The target is a phage tail assembly protein.

Target sequence: MIVTLTKEITVGGEKVKELTIRAPEYDEIAKFGMPFSYSDHGSAKIDMSCTLAYLPVLADIPPSSAKQLLPKDLVTISMQIVGFFTASEVSVS

Starting minibinder, 88 residues: NKIPLSDENASKVIVDLVLKALDEIFKEEGGGYVVSYKIVDRVIELLRKEDVEFTKRQWRLVRMFLEGLIDAPEWVKDLIKEYREEQQ

Backbone model:
């Protein structure tokens, strides 16, 4: 999945305006866990600490480059990461 | 009337629409950056009026995002300030 950035960032000395966010692999899920938690009401909510831990790995960028991302781009990528865990099976649509 | 929201653009559109709705609510109420469950419901009500049709999965993502903001007032503050700067 491609995310177009609000503000370009620098990765390895190059300006980047898009990030490709891949789905997490089994070993990554085992390492980082589920990118959502449960509220006191039992509903699920995005876990920003967890999604931010996934981000450099799934976007294939150094953590220093990830620090350049604007808040809006961080939450957009976090939503995308959570989205890999909320997909309907087989698109039964 | 309504436009289906593709999965490829869902996250960006959801964030944009949520911030638009939150900005409207915060301007009406005078400046707090605190998201409550009442505000979550108000945002969802506003989003139902948009020209975009959300799938069941996308509505789940909308609520998960909004509920994640309840415990993150500094995130809300930063997001709204950035959103307002983009509008100018």
């Amino acid at each position: 999945m491609i995310v177009t950035l609000t503000k370009e960032i620098t990765v390895g000395g190059e300006k980047v305006k898009e990030l490709t966010i891949r789905a997490p692999e089994y070993d990554e899920i085992a390492k980082f866990g589920m990118p959502f938690s449960y509220s006191d009401h039992g509903s699920a909510k995005i876990d920003m600490s967890c999604t931010l831990a996934y981000l450099p790995v799934l976007a294939d960028i150094p953590p220093s480059s990830a620090k350049q991302l604007l808040p809006k781009d961080l939450v957009t990528i976090s939503m995308q990461i959570v989205g890999f865990f909320t997909a309907s099976e087989v698109s039964v649509s | 009337n309504k436009i289906p929201l593709s999965d490829e653009n869902a996250s960006k559109v959801i964030v944009d629409l949520v911030l638009k709705a939150l900005d409207e609510i915060f301007k009406e109420e005078g400046g707090g950056y605190v998201v409550s469950y009442k505000i979550v419901d108000r945002v969802i009500e506003l989003l139902r009026k948009e020209d975009v049709e959300f799938t069941k999965r996308q509505w789940r993502l909308v609520r998960m995002f909004l509920e994640g903001l309840i415990d993150a007032p500094e995130w809300v503050k930063d997001l709204i300030k950035e959103y307002r700067e983009e509008q100018q």

Nothing here has been assayed: the structures and every effect on binding are a model's predictions.

## Round 1: E82Q

Does the binder mutation E82Q weaken binding?

Prediction: No, it is expected to strengthen it. In the binder's fourth helix, E82 rests against target L70 and K72 and hydrogen-bonds to the K72 backbone. Glutamine keeps all of this and adds a hydrogen bond to target T6, while binder L19 also comes into contact with target K72. A neutral amide has glutamate's reach but can donate hydrogen bonds as well as accept them, which may suit this spot. The variant becomes the incumbent, the best design so far.

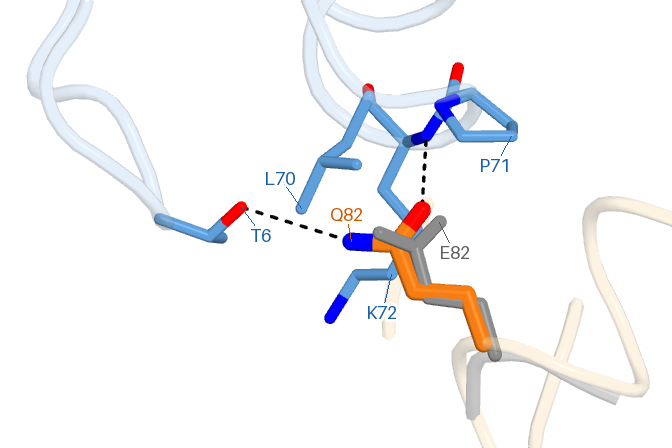
E82Q beside target T6, L70, P71 and K72, with the old side chain in gray, the new one in orange and target residues in blue. Each close-up shows one of several predicted models, with close polar atoms joined by dashes; some don't hold up in repeat predictions, and the text doesn't count them.

## Round 2: S11P, T55S, D71E

Is the combination of S11P, T55S and D71E an upgrade?

Prediction: No, a large downgrade. In the first helix, proline keeps S11's contact with target M79 and adds target Q80. Binder loop positions 55 and 71 make no lasting contact before or after. Despite some new packing along the fourth helix, binder K12 loses its hydrogen bond to the target T4 backbone, and binder D16 and L19 both let go of target K72. Those losses may explain the result, but no single mutation can be blamed. The incumbent stays.

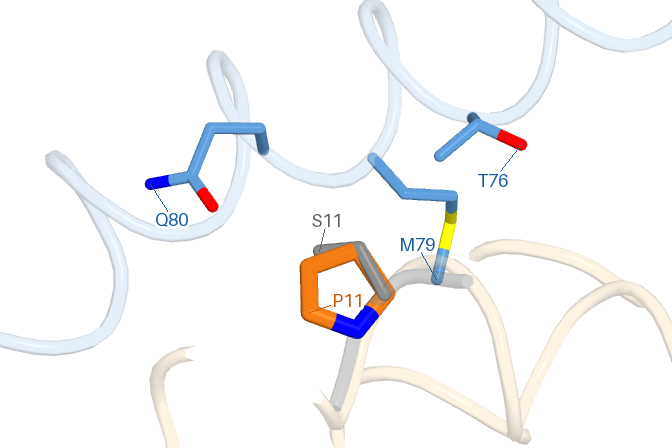
S11P with target T76, M79 and Q80.

## Round 3: S11P, D16E, E67N

How do S11P, D16E and E67N together affect complex formation?

Prediction: Complex formation is predicted to be favoured. Binder P11 again touches target M79 and Q80, and the longer E16 preserves D16's salt bridge to target K72. In the third helix, E67N trades a hydrogen bond to target S43 for one to the target A44 backbone, plus contact with neighbouring K45. The backbone of binder E8 also gains a hydrogen bond to target Q80. The new polar contacts plausibly help, though the credit belongs to the set. All three mutations join E82Q in the incumbent.

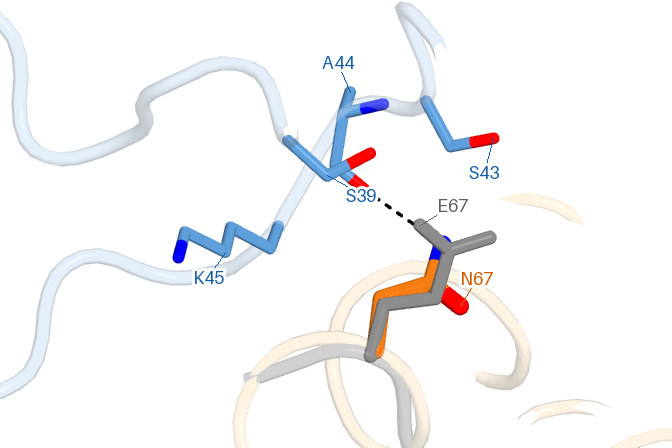
E67N with target S39, S43, A44 and K45.

## Round 4: G68K

Would G68K be a gain or a loss for binding?

Prediction: A large loss in modelled binding. G68, in the binder's third helix, only grazes target K45 and I46. Lysine reaches target I46 and M48, but binder V15, W75 and Q82 lose their respective contacts with target V75, L52 and T6. A long, charged side chain is probably an awkward fit against these hydrophobic residues and disturbs the surrounding interface. Glycine stays.

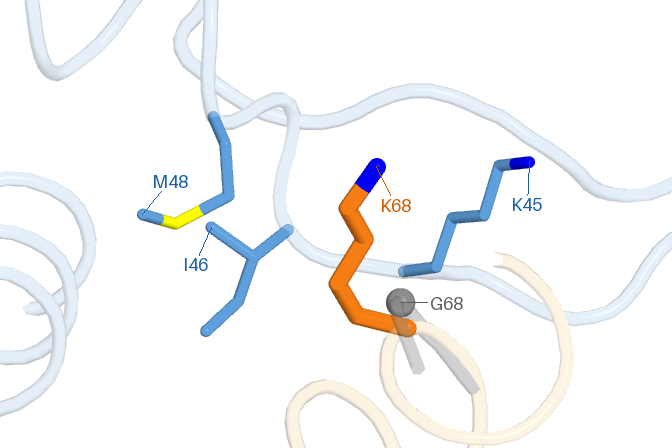
G68K with target K45, I46 and M48.

## Round 5: D78A

Does D78A weaken binding?

Prediction: No, computed binding looks about the same. D78, in the binder's fourth helix, leans on target P71, and so does alanine. That suggests the contact has little need of the carboxylate. With no clear advantage to the change, the incumbent keeps D78.

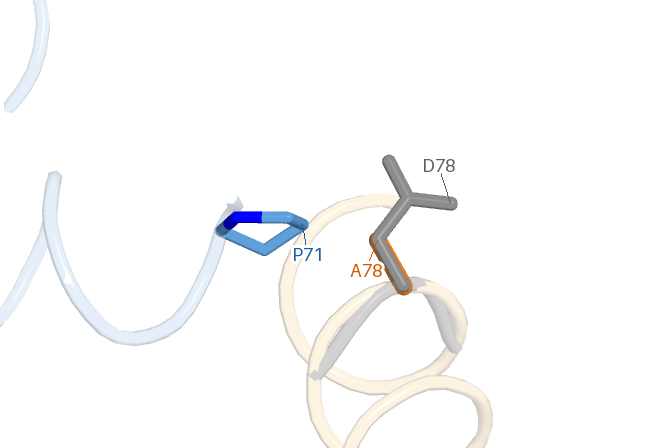
D78A next to target P71.

## Round 6: Q82L

Is Q82L an upgrade?

Prediction: No, a downgrade. Glutamine hydrogen-bonds to target T6 and the K72 backbone while lying against L70 and K72. Leucine exchanges all of that for contact with target P71, and binder V15 and L19 also come away from target K72. Its side chain cannot form hydrogen bonds, a likely handicap here. Q82 is retained.

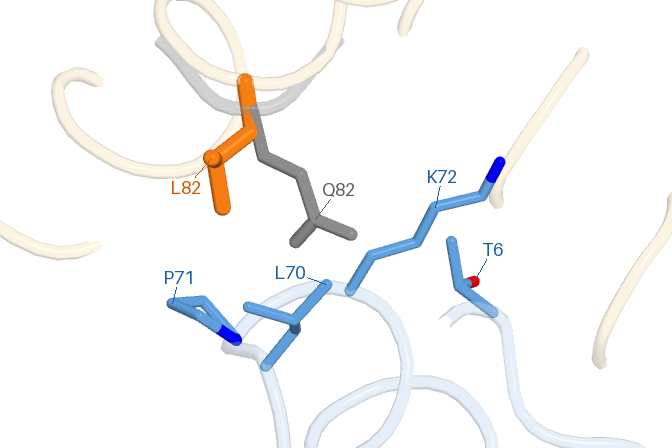
Q82L with target T6, L70, P71 and K72.

## Round 7: M64Y

What does M64Y do to complex formation?

Prediction: Complex formation is predicted to be strongly disfavoured. From the binder's third helix, M64 nestles among target F36, A44, K45 and V82, and its backbone hydrogen-bonds to that of target I46. With tyrosine, the binder cannot be placed reliably, so there are no new contacts to interpret. One inference is that a rigid ring fits poorly where flexible methionine can adapt. The incumbent stands.

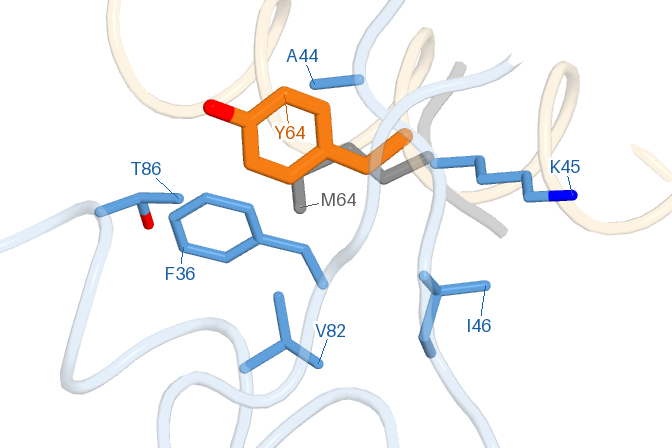
M64Y among target F36, A44, K45, I46, V82 and T86.

## Round 8: V15Y

Would V15Y be a gain or a loss for binding?

Prediction: A loss is expected. V15, in the binder's first helix, sits against target K72 and V75. Tyrosine keeps the former but swaps hydrophobic V75 for target T76, which binder P11 and K12 now touch too. Meanwhile, binder E8 loses its packing against target M1, and binder L19 and L79 lose target K72. The larger ring seems to rearrange packing that compact valine supports, and it is not carried forward.

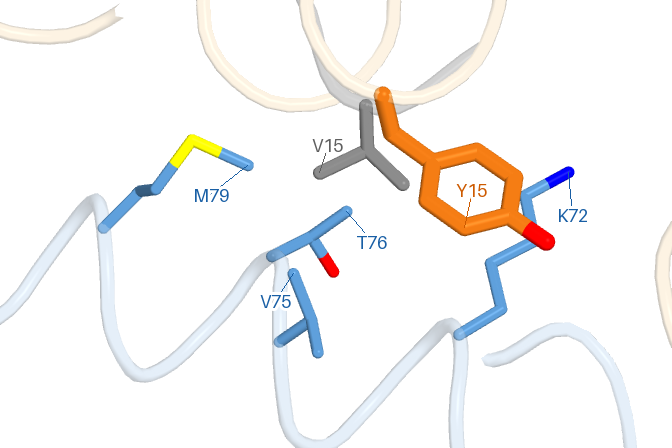
V15Y with target K72, V75, T76 and M79.

## Round 9: Q82E

Does Q82E weaken binding?

Prediction: Yes, modelled binding is weaker. Restoring the original glutamate keeps the contacts with target L70 and K72 but removes the hydrogen bond to target T6. Binder L19 and E86 also stop packing against target K72. This mirrors round 1 and supports the idea that the amide matters. The incumbent keeps glutamine.

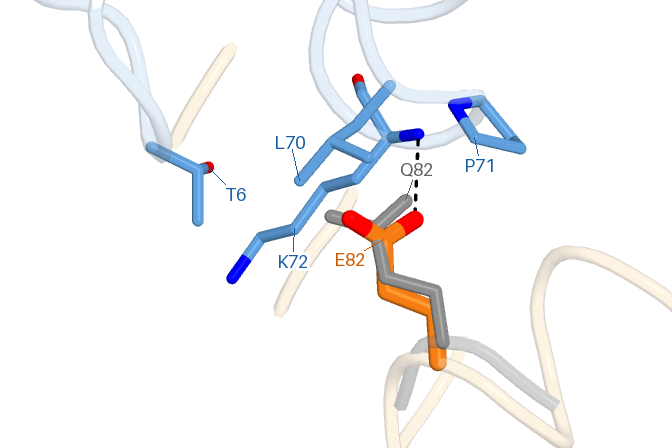
Q82E with target T6, L70, P71 and K72.

## Round 10: E16D, R60M, G68K

Do E16D, R60M and G68K add up to an upgrade?

Prediction: No, a steep downgrade. Two salt bridges disappear, from binder E16 to target K72 and from binder R60, in the third helix, to target E89. The binder shifts on the target, leaving none of the three new residues in steady contact, and binder E8 and K12 lose hydrogen bonds. G68K is already unfavourable alone and methionine cannot replace arginine's charge, but their shares cannot be separated. None is adopted.

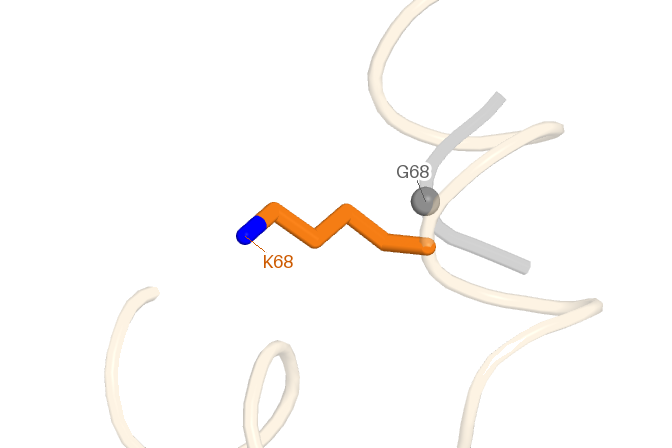
G68K with the old binder laid onto the new pose and no target residue close enough to draw.

## Round 11: E8R, W75Y, L79F

How does complex formation respond to E8R, W75Y and L79F?

Prediction: It is expected to be strongly disfavoured. Binder loop residue E8 touches target M1 and hydrogen-bonds with target I2 and Q80, whereas arginine merely brushes Q80. In the fourth helix, binder W75 spans target M48, L52, L74 and V75; the smaller tyrosine reaches only the first two. L79F keeps target P71 and V75 but loses K72. Reduced hydrophobic coverage and lost hydrogen bonds could both contribute. The incumbent is unchanged.

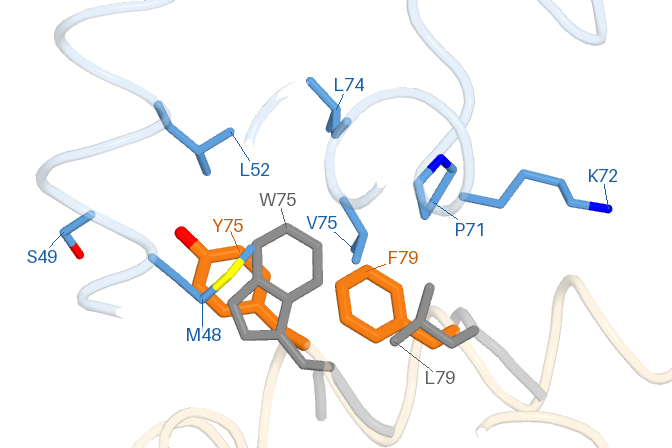
W75Y and L79F with target M48, S49, L52, P71, K72, L74 and V75.

## Round 12: R60Y

Would R60Y be a gain or a loss for binding?

Prediction: A large computed loss. Arginine's salt bridge to target E89 gives way to glancing contact with target A44 and T86. Binder V15, M64 and W75 each lose a packing partner as well. Like methionine in round 10, tyrosine is uncharged, which points to the charge pair as the useful feature. R60 remains.

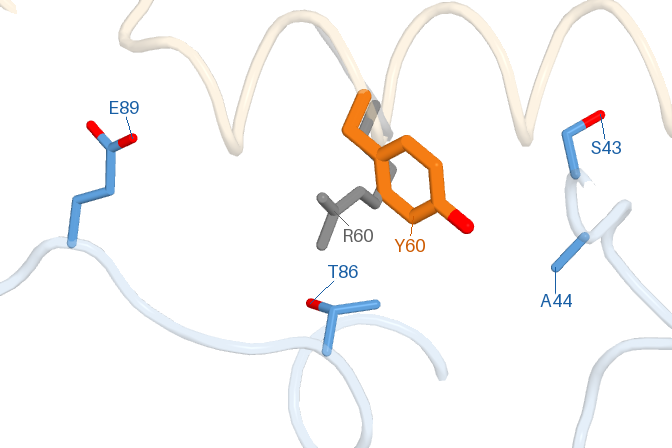
R60Y with target S43, A44, T86 and E89.

## Round 13: E16D, M64L, N67W

Do E16D, M64L and N67W weaken binding?

Prediction: Yes, they are expected to. Binder D16 keeps the salt bridge to target K72. Leucine at 64 holds the backbone hydrogen bond and the contacts with target A44 and K45, but no longer reaches F36 or V82. Tryptophan at 67 lies along target S39, S43 and K45 without asparagine's hydrogen bond to the A44 backbone. Its broader surface apparently fails to offset the combined losses, and the incumbent holds.

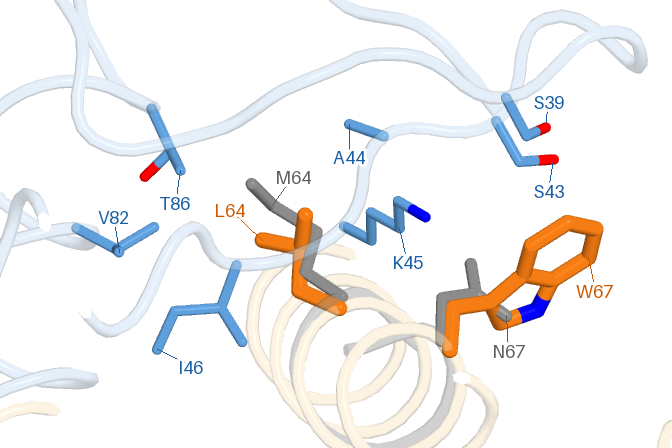
M64L and N67W with target S39, S43, A44, K45, I46, V82 and T86.

## Round 14: E8D, P11Y, M64Q

Is the set E8D, P11Y and M64Q an upgrade?

Prediction: No, a major downgrade, with no dependable bound arrangement. The mutations shorten the acid beside target M1 and I2, put a bulky ring where proline meets target M79 and Q80, and make the residue facing target F36 and V82 polar. Any of these might hurt, and there are no reliable contacts to say which. The set is dropped.

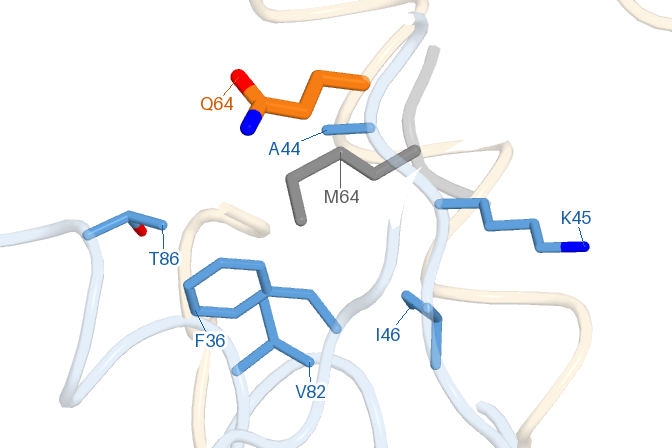
M64Q, with the variant laid onto the earlier design's pose, near target F36, A44, K45, I46, V82 and T86.

## Round 15: M64R

What effect does M64R have on complex formation?

Prediction: Complex formation is predicted to be heavily disfavoured, and no trustworthy pose emerges. Arginine is long and flexible like methionine, but would bring a charge to the site lined by target F36 and V82. Taken with the tyrosine, leucine and glutamine variants, this suggests that the site prefers reach, flexibility and hydrophobicity together. M64 stays.

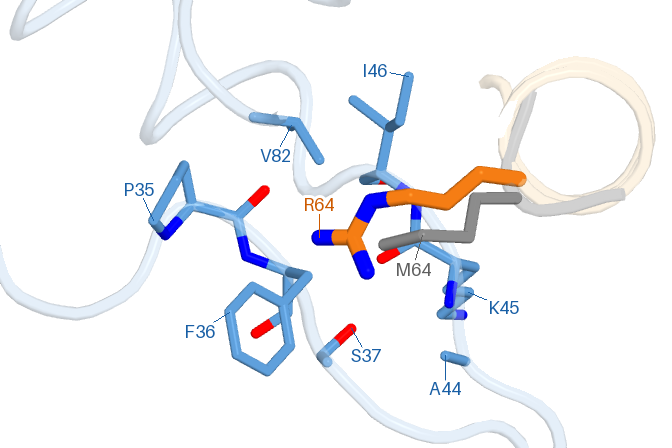
M64R, with the variant laid onto the earlier design's pose, near target residues including F36, A44, K45, I46 and V82.

## Round 16: K12Q, L19D, R57Y

Would K12Q, L19D and R57Y be a gain or a loss for binding?

Prediction: A large predicted loss. In the incumbent's first helix, K12 hydrogen-bonds to the target T4 backbone and L19 rests on target K72. In its third, R57 hydrogen-bonds to the target G83 backbone and touches target A87. The mutations remove two positive charges and turn a hydrophobic residue into an acid, but the variant's placement is too uncertain for contacts to explain the result. The incumbent carries on.

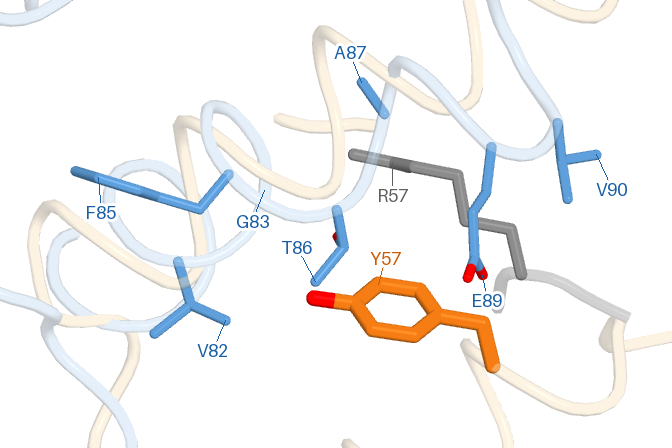
R57Y, with the variant laid onto the earlier design's pose, near target residues including G83, T86, A87 and E89.

## Round 17: Q82N

Does Q82N weaken binding?

Prediction: Yes, computed binding weakens. Asparagine keeps the amide but is one carbon shorter. It loses glutamine's contacts with target T6, L70 and K72 and only skims P71, while binder V15, L19 and E86 lose their packing against target K72. Length appears to matter along with chemistry, and Q82 is kept.

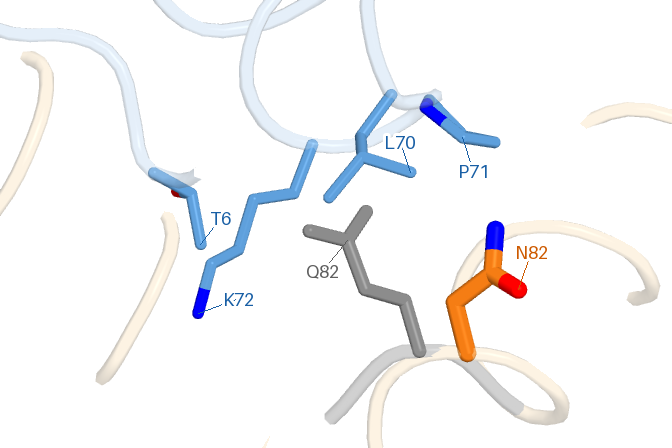
Q82N with target T6, L70, P71 and K72.

## What this target wants

The best design overall is the incumbent from round 3, carrying S11P, D16E, E67N and E82Q, and its modelled interface is confident.

Final sequence: NKIPLSDENAPKVIVELVLKALDEIFKEEGGGYVVSYKIVDRVIELLRKEDVEFTKRQWRLVRMFLNGLIDAPEWVKDLIKQYREEQQ

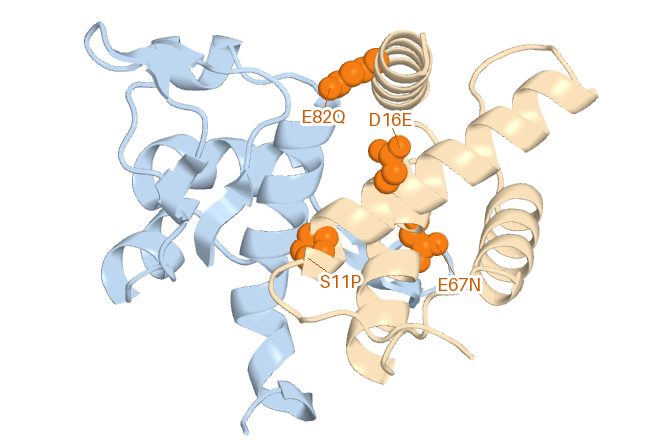
The whole final complex, with the target in pale blue, the binder in pale orange and the side chains that differ from the start as orange spheres.

The predictions favour a hydrophobic centre with closely fitted side chains. That means flexible methionine at binder position 64 against target F36 and V82, compact valine at 15 against target V75, and probably tryptophan at 75 across target M48, L52, L74 and V75, though it is never changed alone. Binder I14, F65 and L79 add to this packing.

Around that centre, they favour specific polar partners: glutamine at binder position 82 to reach target T6 and the K72 backbone, and arginine at 60 to pair with target E89. Target K72 is a hub, met by binder acids E16 and E86 and hydrophobic V15, L19 and L79, and many poorer variants lose some of these contacts. Binder P11, E16 and N67 are supported only as a group, while position 78 tolerates alanine.

The predictions argue against tyrosine at binder positions 15, 60 or 64, a positive charge at 64 or 68, and a shorter, acidic or hydrophobic replacement for glutamine at 82.